# An antibody Fv against a bacterial carrier domain-containing protein

The binder covers a mostly helical surface of a bacterial carrier domain-containing protein, where hydrophobic side chains lie among acidic ones and loops border the helices. All structures and binding outcomes here are computed predictions, not assay results.

Target sequence: MIKDIVFEAVKSVNKELKNKDLEVVSEETILFERLDSMAILDLILEIEGSIQVEYGRYIQVADDTMMDAIKTPFKTVGTLVEFIEGKV

Starting Fv: VH: DVQLQESGPGLVKPSQSLSLTCTVTGYSSAGFVWWNWIRQFPGNELEWMGYIPGNEFTKYNPSLKSRISITRDTSKNQFFLQLNPVTTEDTATYYCARKELFQPIFDYWGQGTLVTVSA VL: DIKMTQSPSLMSASPGEKVTMTCSASSSVRGVYWYQQKPRSSPKPWIYLTSKLASGVPARFSGSGSGTSYSLTISSMEAEDAATYYCQQNSNDLYTFGAGTKLEIK

The two are predicted to dock like this:
Amino acid sequence: MIKDIVFEAVKSVNKELKNKDLEVVSEETILFERLDSMAILDLILEIEGSIQVEYGRYIQVADDTMMDAIKTPFKTVGTLVEFIEGKV
Amino acid sequence: DVQLQESGPGLVKPSQSLSLTCTVTGYSSAGFVWWNWIRQFPGNELEWMGYIPGNEFTKYNPSLKSRISITRDTSKNQFFLQLNPVTTEDTATYYCARKELFQPIFDYWGQGTLVTVSA
Amino acid sequence: DIKMTQSPSLMSASPGEKVTMTCSASSSVRGVYWYQQKPRSSPKPWIYLTSKLASGVPARFSGSGSGTSYSLTISSMEAEDAATYYCQQNSNDLYTFGAGTKLEIK
């Protein structure tokens, strides 16, 4: 499921970050402000890879909507899950 | 074609507040960007001070955390630095700079503004 | 926090000489970024992601390295290459710069 993919990807990225606010992941978990640019890139790659394995298709998480700091799907885990679910 | 321009007082007294404005022009606001303040001391050392990514979740250099505030006015395409209180050791050229998500280098810089802190 | 050490602090090269300067990190980083700064000017992005040239950078420039050890190389020095070069890392919560290498033309 997309939610599980995103949750596990956040936990995986946090192994390097060791950010306490990311240890327990929920849909309300704040993403953008808690990640540096390398962590956001790692998160995108992890999610895209897991979707390709589980669904057999490539879904581009990093598209032109990410280029809008107001409309970005990376505000919370929940907004990211909804964004990806809208693409599958 | 992004252009950044710093503005503010060039002289500040010790124990007072330093306030600077960065005005951004020629920029589409699409994408993940971080708006930064970076300063260069008289010995040419560069120091990243902090950023604001387009909401209120700022990040600061720990060495400045108790003294620094960065805010943004998206309606005027401006962001601001406040450093309070200052000492003579805060004398530097202050730059504003952009960092984008996929090219995590400071790709556009302002021209810089010299701020002198002296009695 | 990760400290960036640049060496040498000052160097000179004649036109046509190969130039190499180094940047060391106090712990492993996933790459470095280089800036060129000329007097009275702001730094310019020069090399990103260790080895990728920024727009407008001459092909005589290259970057390499991994882990804690990185370098910038000019295959054949030109007079316009005289500048100070700064390296920078952006892993962890603190972006840090080296103290710079000043490169002069002889």

Binder residues carry H: (heavy) or L: (light), and target residues have no prefix. Numbering is sequential along each chain. Each mutant is made from and compared with the current lead, initially the starting Fv.

## 1. H:Phe32Gln and L:Asn92His

The H:Phe32Gln, L:Asn92His variant is predicted to be strongly affinity-lowering. In the current lead, H:Phe32 in CDR-H1 rests against Met66 and Phe74, while L:Asn92 in CDR-L3 grazes Asp36. The mutant cannot be placed reliably. A polar amide may suit that hydrophobic patch poorly, but neither change is isolated.

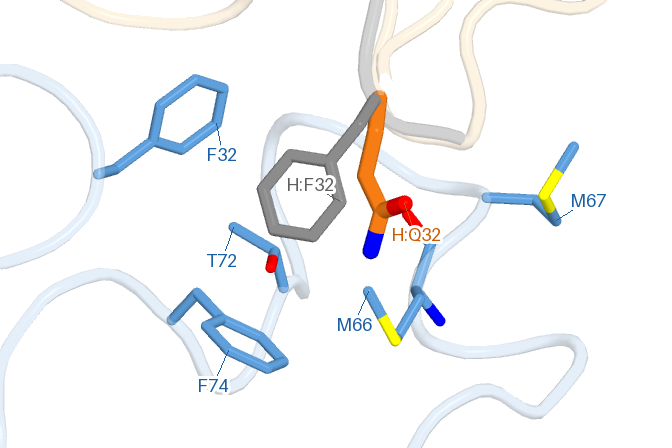
H:Phe32Gln on the earlier pose near Met66 and Phe74, with the old side chain gray, the new one orange and target residues blue. Each close-up shows one of several predicted models, with close polar atoms joined by dashes; some don't hold up in repeat predictions, and the text doesn't count them.

## 2. H:Leu101Gln

If the binder undergoes H:Leu101Gln, its complex is expected to form far less readily. The CDR-H3 leucine lies against Leu41, and with glutamine no dependable binding mode emerges. Burying an amide against this nonpolar helix face is probably costly.

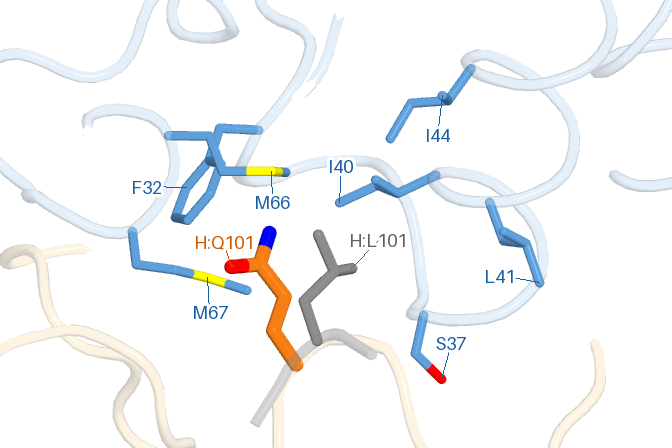
H:Leu101Gln near Ile40, Leu41 and Ile44.

## 3. H:Lys99Ser and H:Leu101Thr

H:Lys99Ser with H:Leu101Thr renders the binder much less potent in the prediction. The lysine lightly contacts Ser37 and the leucine meets Leu41, whereas the mutant's placement is uncertain. Threonine may offer too little hydrophobic surface, though shortening the lysine could also matter.

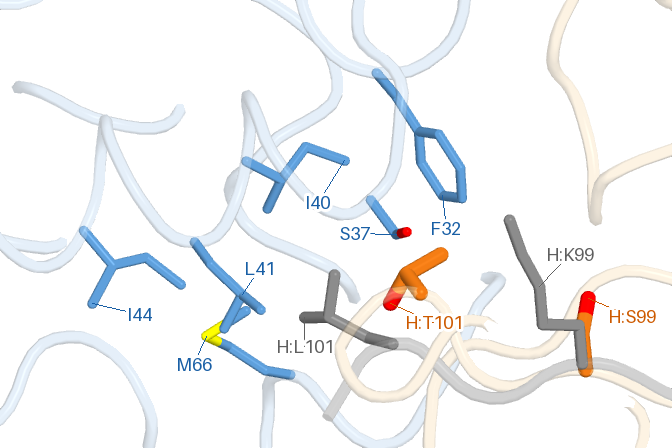
H:Lys99Ser and H:Leu101Thr on the earlier pose near Ser37 and Leu41.

## 4. H:Phe32Leu and H:Pro53Gly

The H:Phe32Leu, H:Pro53Gly variant is modelled as affinity-lowering. H:Leu32 keeps Met66 but loses Phe74. In CDR-H2, proline rests on the target's Phe32, while glycine only brushes Met67. The binder shifts, and new contacts, including a salt bridge from H:Lys59 to Asp36, apparently fail to compensate.

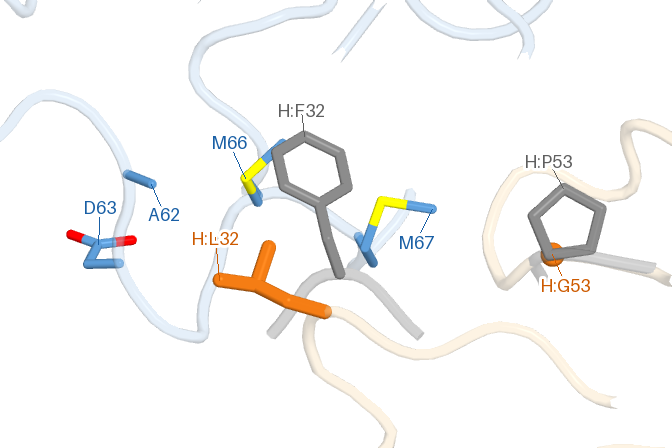
H:Phe32Leu and H:Pro53Gly near Met66 and Met67, with the old binder laid onto the new pose.

## 5. L:Arg30Leu

With L:Arg30Leu, the complex is predicted to form far less readily. This CDR-L1 arginine makes a salt bridge with Asp42, which leucine cannot supply, and the mutant finds no convincing position. The charge pair may help anchor the light chain.

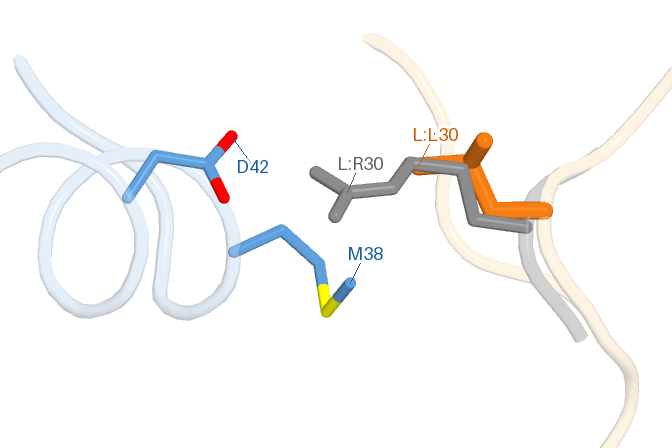
L:Arg30Leu on the earlier pose beside Met38 and Asp42.

## 6. L:Arg30Met

L:Arg30Met leaves the binder much less potent by computation, again without a reliable placement. Methionine is long and flexible like arginine but uncharged, which suggests that reach alone cannot replace the salt bridge to Asp42.

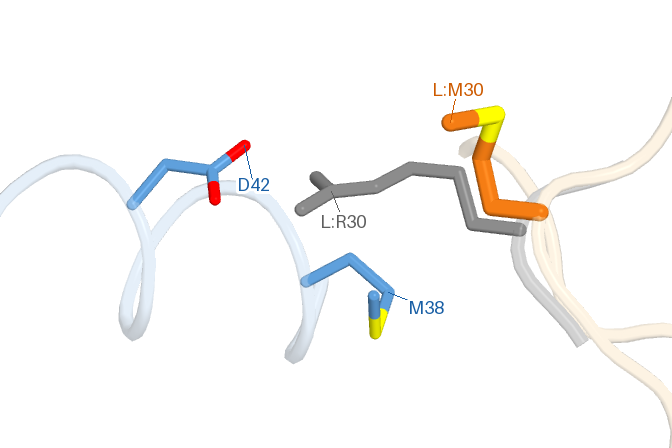
L:Arg30Met on the earlier pose beside Met38 and Asp42.

## 7. H:Phe32Leu

Alone, H:Phe32Leu is predicted to be affinity-preserving. Leucine trades Met66 and Phe74 for the target's Phe32, Ile40 and Thr72, so an aromatic ring seems dispensable here. The loss in mutant 4 therefore probably involves H:Pro53Gly, alone or in combination. The current lead keeps phenylalanine.

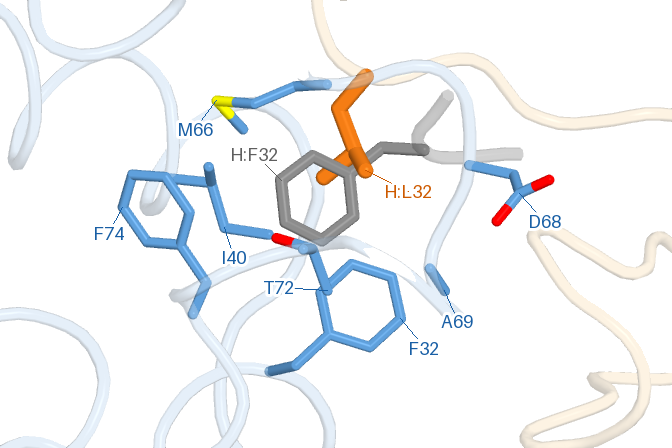
H:Phe32Leu among the target's Phe32, Ile40, Met66, Thr72 and Phe74.

## 8. H:Phe102Tyr

If the binder undergoes H:Phe102Tyr, its complex is expected to form more readily. The CDR-H3 phenylalanine contacts Leu41 and Ala62. In a shifted pose, tyrosine lies against Ile44, Leu45, Glu48, Gln60 and Ala62, and hydrogen-bonds to Glu48 and the Ala62 backbone. Elsewhere, H:Val33 reaches Met67 and H:Pro104 reaches Leu41.

A ring bearing a hydroxyl plausibly suits this boundary between hydrophobic and polar surface. This mutant becomes the current lead.

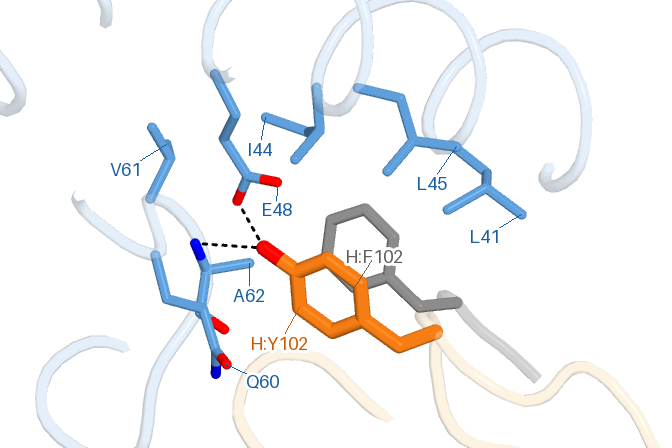
H:Phe102Tyr near Ile44, Glu48 and Ala62, with the old binder laid onto the new pose.

## 9. H:Ser29Ile and H:Tyr102Arg

H:Ser29Ile with H:Tyr102Arg renders the binder far less potent in the model. The CDR-H1 serine skims Asp64, while isoleucine makes no lasting contact. Arginine forms a salt bridge with Glu48 and keeps the Ala62 backbone bond, but gives up tyrosine's broad packing. H:Val33 also loses Met67, and H:Leu101 loses Ile40. Charge may be a poor substitute for the ring, although the two changes are not separated.

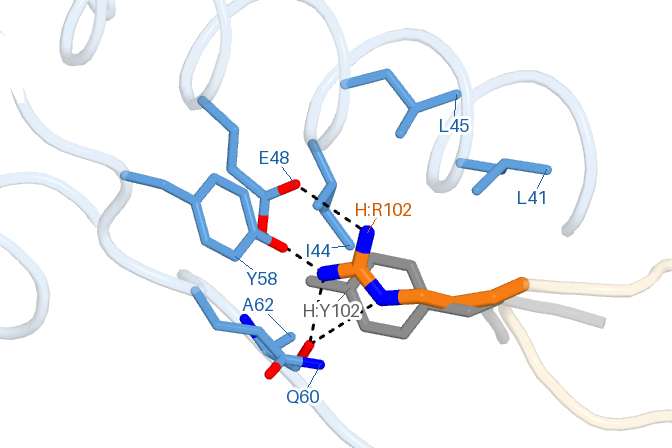
H:Tyr102Arg near Ile44, Glu48 and Ala62.

## 10. H:Leu101Ile and H:Pro104Leu

The H:Leu101Ile, H:Pro104Leu variant is predicted to be affinity-enhancing. H:Ile101 keeps Ile40 and Leu41 and adds Ile44, while H:Leu104 keeps Met38 and Leu41 and adds Ser37. L:Arg30 gains Met38, though H:Tyr102 loses Leu45. Fuller aliphatic coverage of the helix by CDR-H3 is a likely reason, with the credit belonging to the pair. Both changes join H:Tyr102 in the current lead.

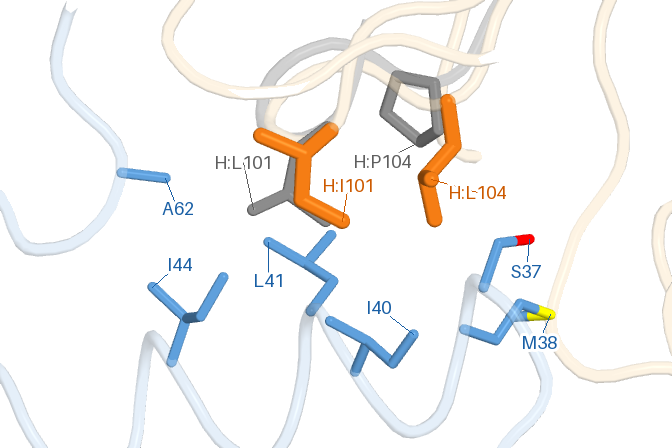
H:Leu101Ile and H:Pro104Leu against Ser37, Met38, Ile40, Leu41 and Ile44.

## 11. L:Asp93Val

With L:Asp93Val, the complex is expected to form much less readily. The CDR-L3 aspartate sits against Asp36 and Ser37, hydrogen-bonding to the serine's side chain and backbone. Valine holds no stable contact, the binder moves, and H:Tyr27 loses its hydrogen bond to Asp64. The bonds to Ser37 apparently outweigh any repulsion from Asp36.

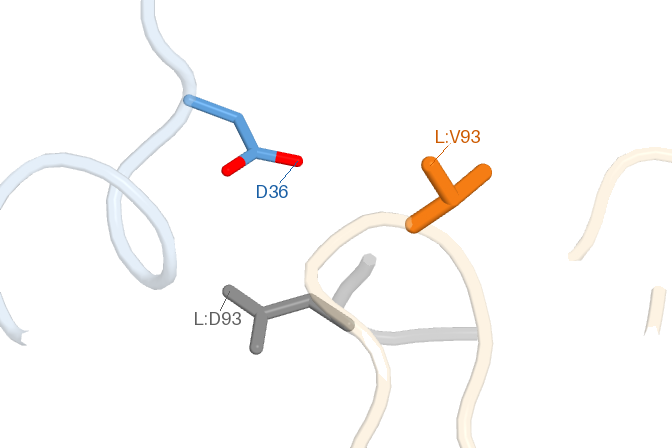
L:Asp93Val near Asp36, with the old binder laid onto the new pose.

## 12. H:Leu104Phe

H:Leu104Phe makes the binder far less potent in the prediction. Phenylalanine meets the same Ser37, Met38 and Leu41, while Ser37 loses its hydrogen bond with H:Lys99 and gains one with L:Tyr95. The ring may be too bulky, but these contacts do not explain so large a drop.

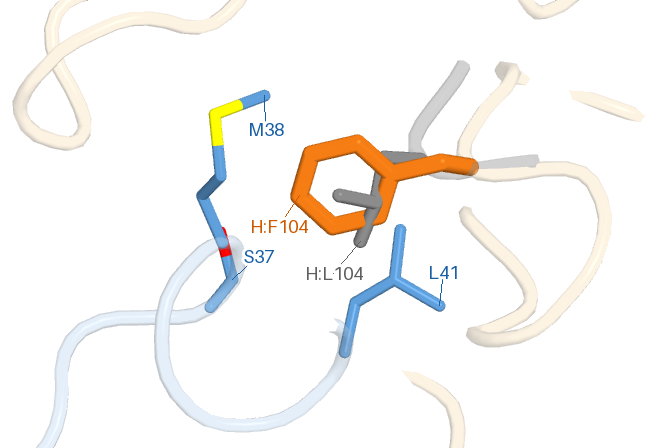
H:Leu104Phe against Ser37, Met38 and Leu41.

## 13. H:Trp34Leu and L:Arg30Lys

The H:Trp34Leu, L:Arg30Lys variant is computed to be strongly affinity-lowering. The CDR-H1 tryptophan covers Ser37, and the arginine engages Met38 and Asp42, but the mutant has no trustworthy placement. Lysine retains the charge, so the cause could be its shorter reach, the loss of the indole, or both.

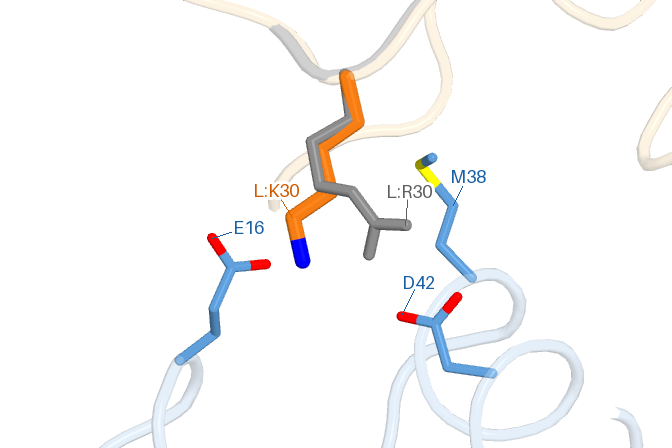
L:Arg30Lys on the earlier pose near Glu16, Met38 and Asp42.

## 14. H:Gly31Asn

If the binder undergoes H:Gly31Asn, its complex is predicted to form less readily. The CDR-H1 glycine makes a backbone-to-backbone hydrogen bond with Ala62. Asparagine loses it and only grazes Met66, Met67 and Pro73, while H:Phe32 exchanges the target's Phe32 and Met66 for Pro73. A side chain probably obstructs the close backbone approach.

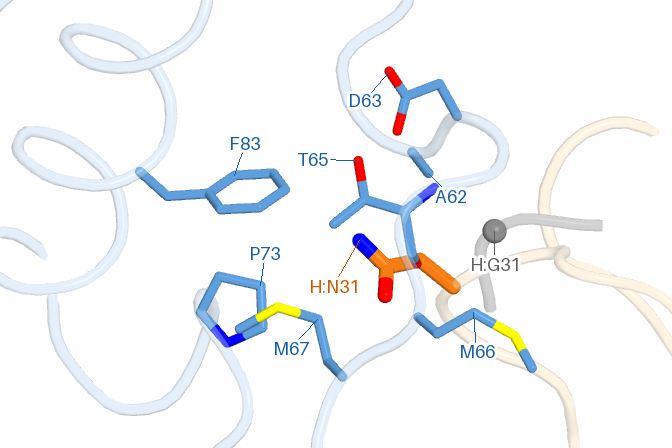
H:Gly31Asn near Ala62, Met66, Met67 and Pro73.

## 15. H:Pro53Lys and H:Asn55Ala

H:Pro53Lys with H:Asn55Ala leaves predicted potency about the same. Lysine keeps proline's contact with the target's Phe32 and hydrogen-bonds to the backbone there and at Leu35. Neither residue at H:55 engages the target consistently. The gains may be offset as H:Ile101 loses Ile44 and L:Asn92 loses its backbone bond to Asp36. Neither change is carried forward.

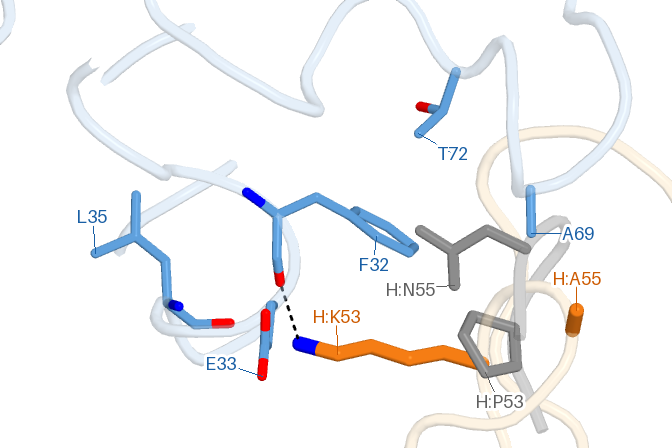
H:Pro53Lys and H:Asn55Ala near the target's Phe32, Glu33 and Leu35.

## 16. H:Asn55Gly

H:Asn55Gly is modelled as affinity-preserving. Neither asparagine nor glycine maintains a target contact from this CDR-H2 position, which likely explains the tolerance. The current lead keeps asparagine.

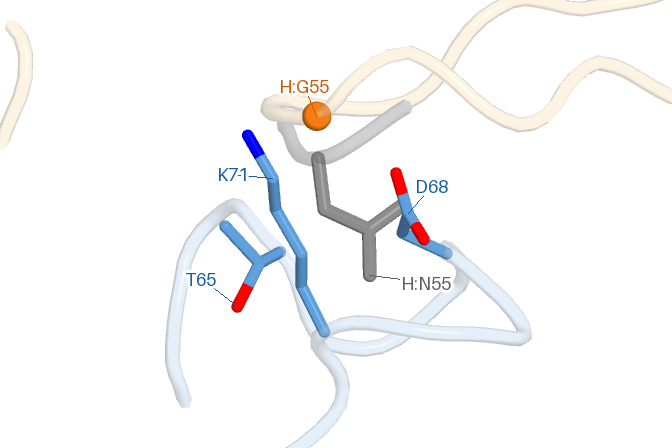
H:Asn55Gly with Thr65, Asp68 and Lys71, the old binder laid onto the new pose.

## 17. L:Tyr33Leu

With L:Tyr33Leu, the complex is expected to form far less readily. The CDR-L1 tyrosine makes only glancing contact with Met38, and leucine makes none that persists. However, H:Tyr27 loses Asp64, H:Lys99 loses Ser37 and H:Ile101 loses Ile44. The tyrosine may act indirectly, supporting the neighboring heavy-chain loop.

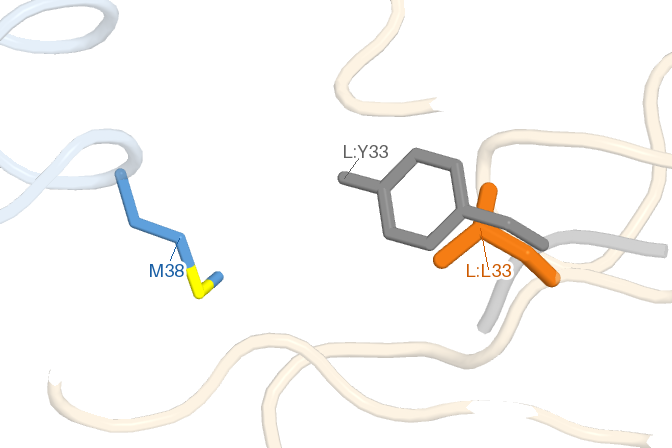
L:Tyr33Leu near Met38.

## The final design

The best design is mutant 10, carrying H:Leu101Ile, H:Phe102Tyr and H:Pro104Leu. It is predicted to bind far better than the starting Fv, with a confidently modelled interface.

Final Fv: VH: DVQLQESGPGLVKPSQSLSLTCTVTGYSSAGFVWWNWIRQFPGNELEWMGYIPGNEFTKYNPSLKSRISITRDTSKNQFFLQLNPVTTEDTATYYCARKEIYQLIFDYWGQGTLVTVSA VL: DIKMTQSPSLMSASPGEKVTMTCSASSSVRGVYWYQQKPRSSPKPWIYLTSKLASGVPARFSGSGSGTSYSLTISSMEAEDAATYYCQQNSNDLYTFGAGTKLEIK

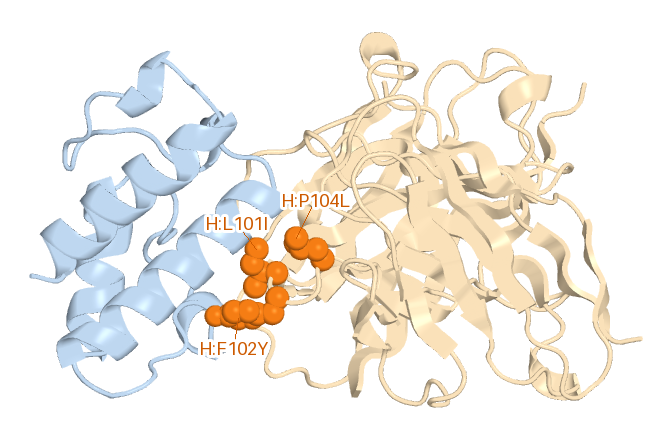
The final complex, with the target pale blue, the binder pale orange and side chains that differ from the start as orange spheres.

## What this target wants from a binder

The predictions favor a hydrophobic CDR-H3 over Met38, Ile40, Leu41 and Ile44, with isoleucine at H:101 paired with leucine at H:104. At H:102 they favor tyrosine, which combines packing with hydrogen bonds to Glu48 and the Ala62 backbone.

Around this core, they favor arginine at L:30 for Asp42, aspartate at L:93 for Ser37, glycine at H:31 for the Ala62 backbone and tyrosine at L:33 as a likely support. H:Trp34 and H:Lys99 also meet Ser37, though neither is tested alone. H:32 accepts phenylalanine or leucine, H:53 tolerates lysine alongside alanine at H:55, and H:55 appears permissive.

They disfavor polar residues at H:101, phenylalanine at H:104, asparagine at H:31, leucine at L:33 and hydrophobic replacements for the charged residues at L:30 and L:93.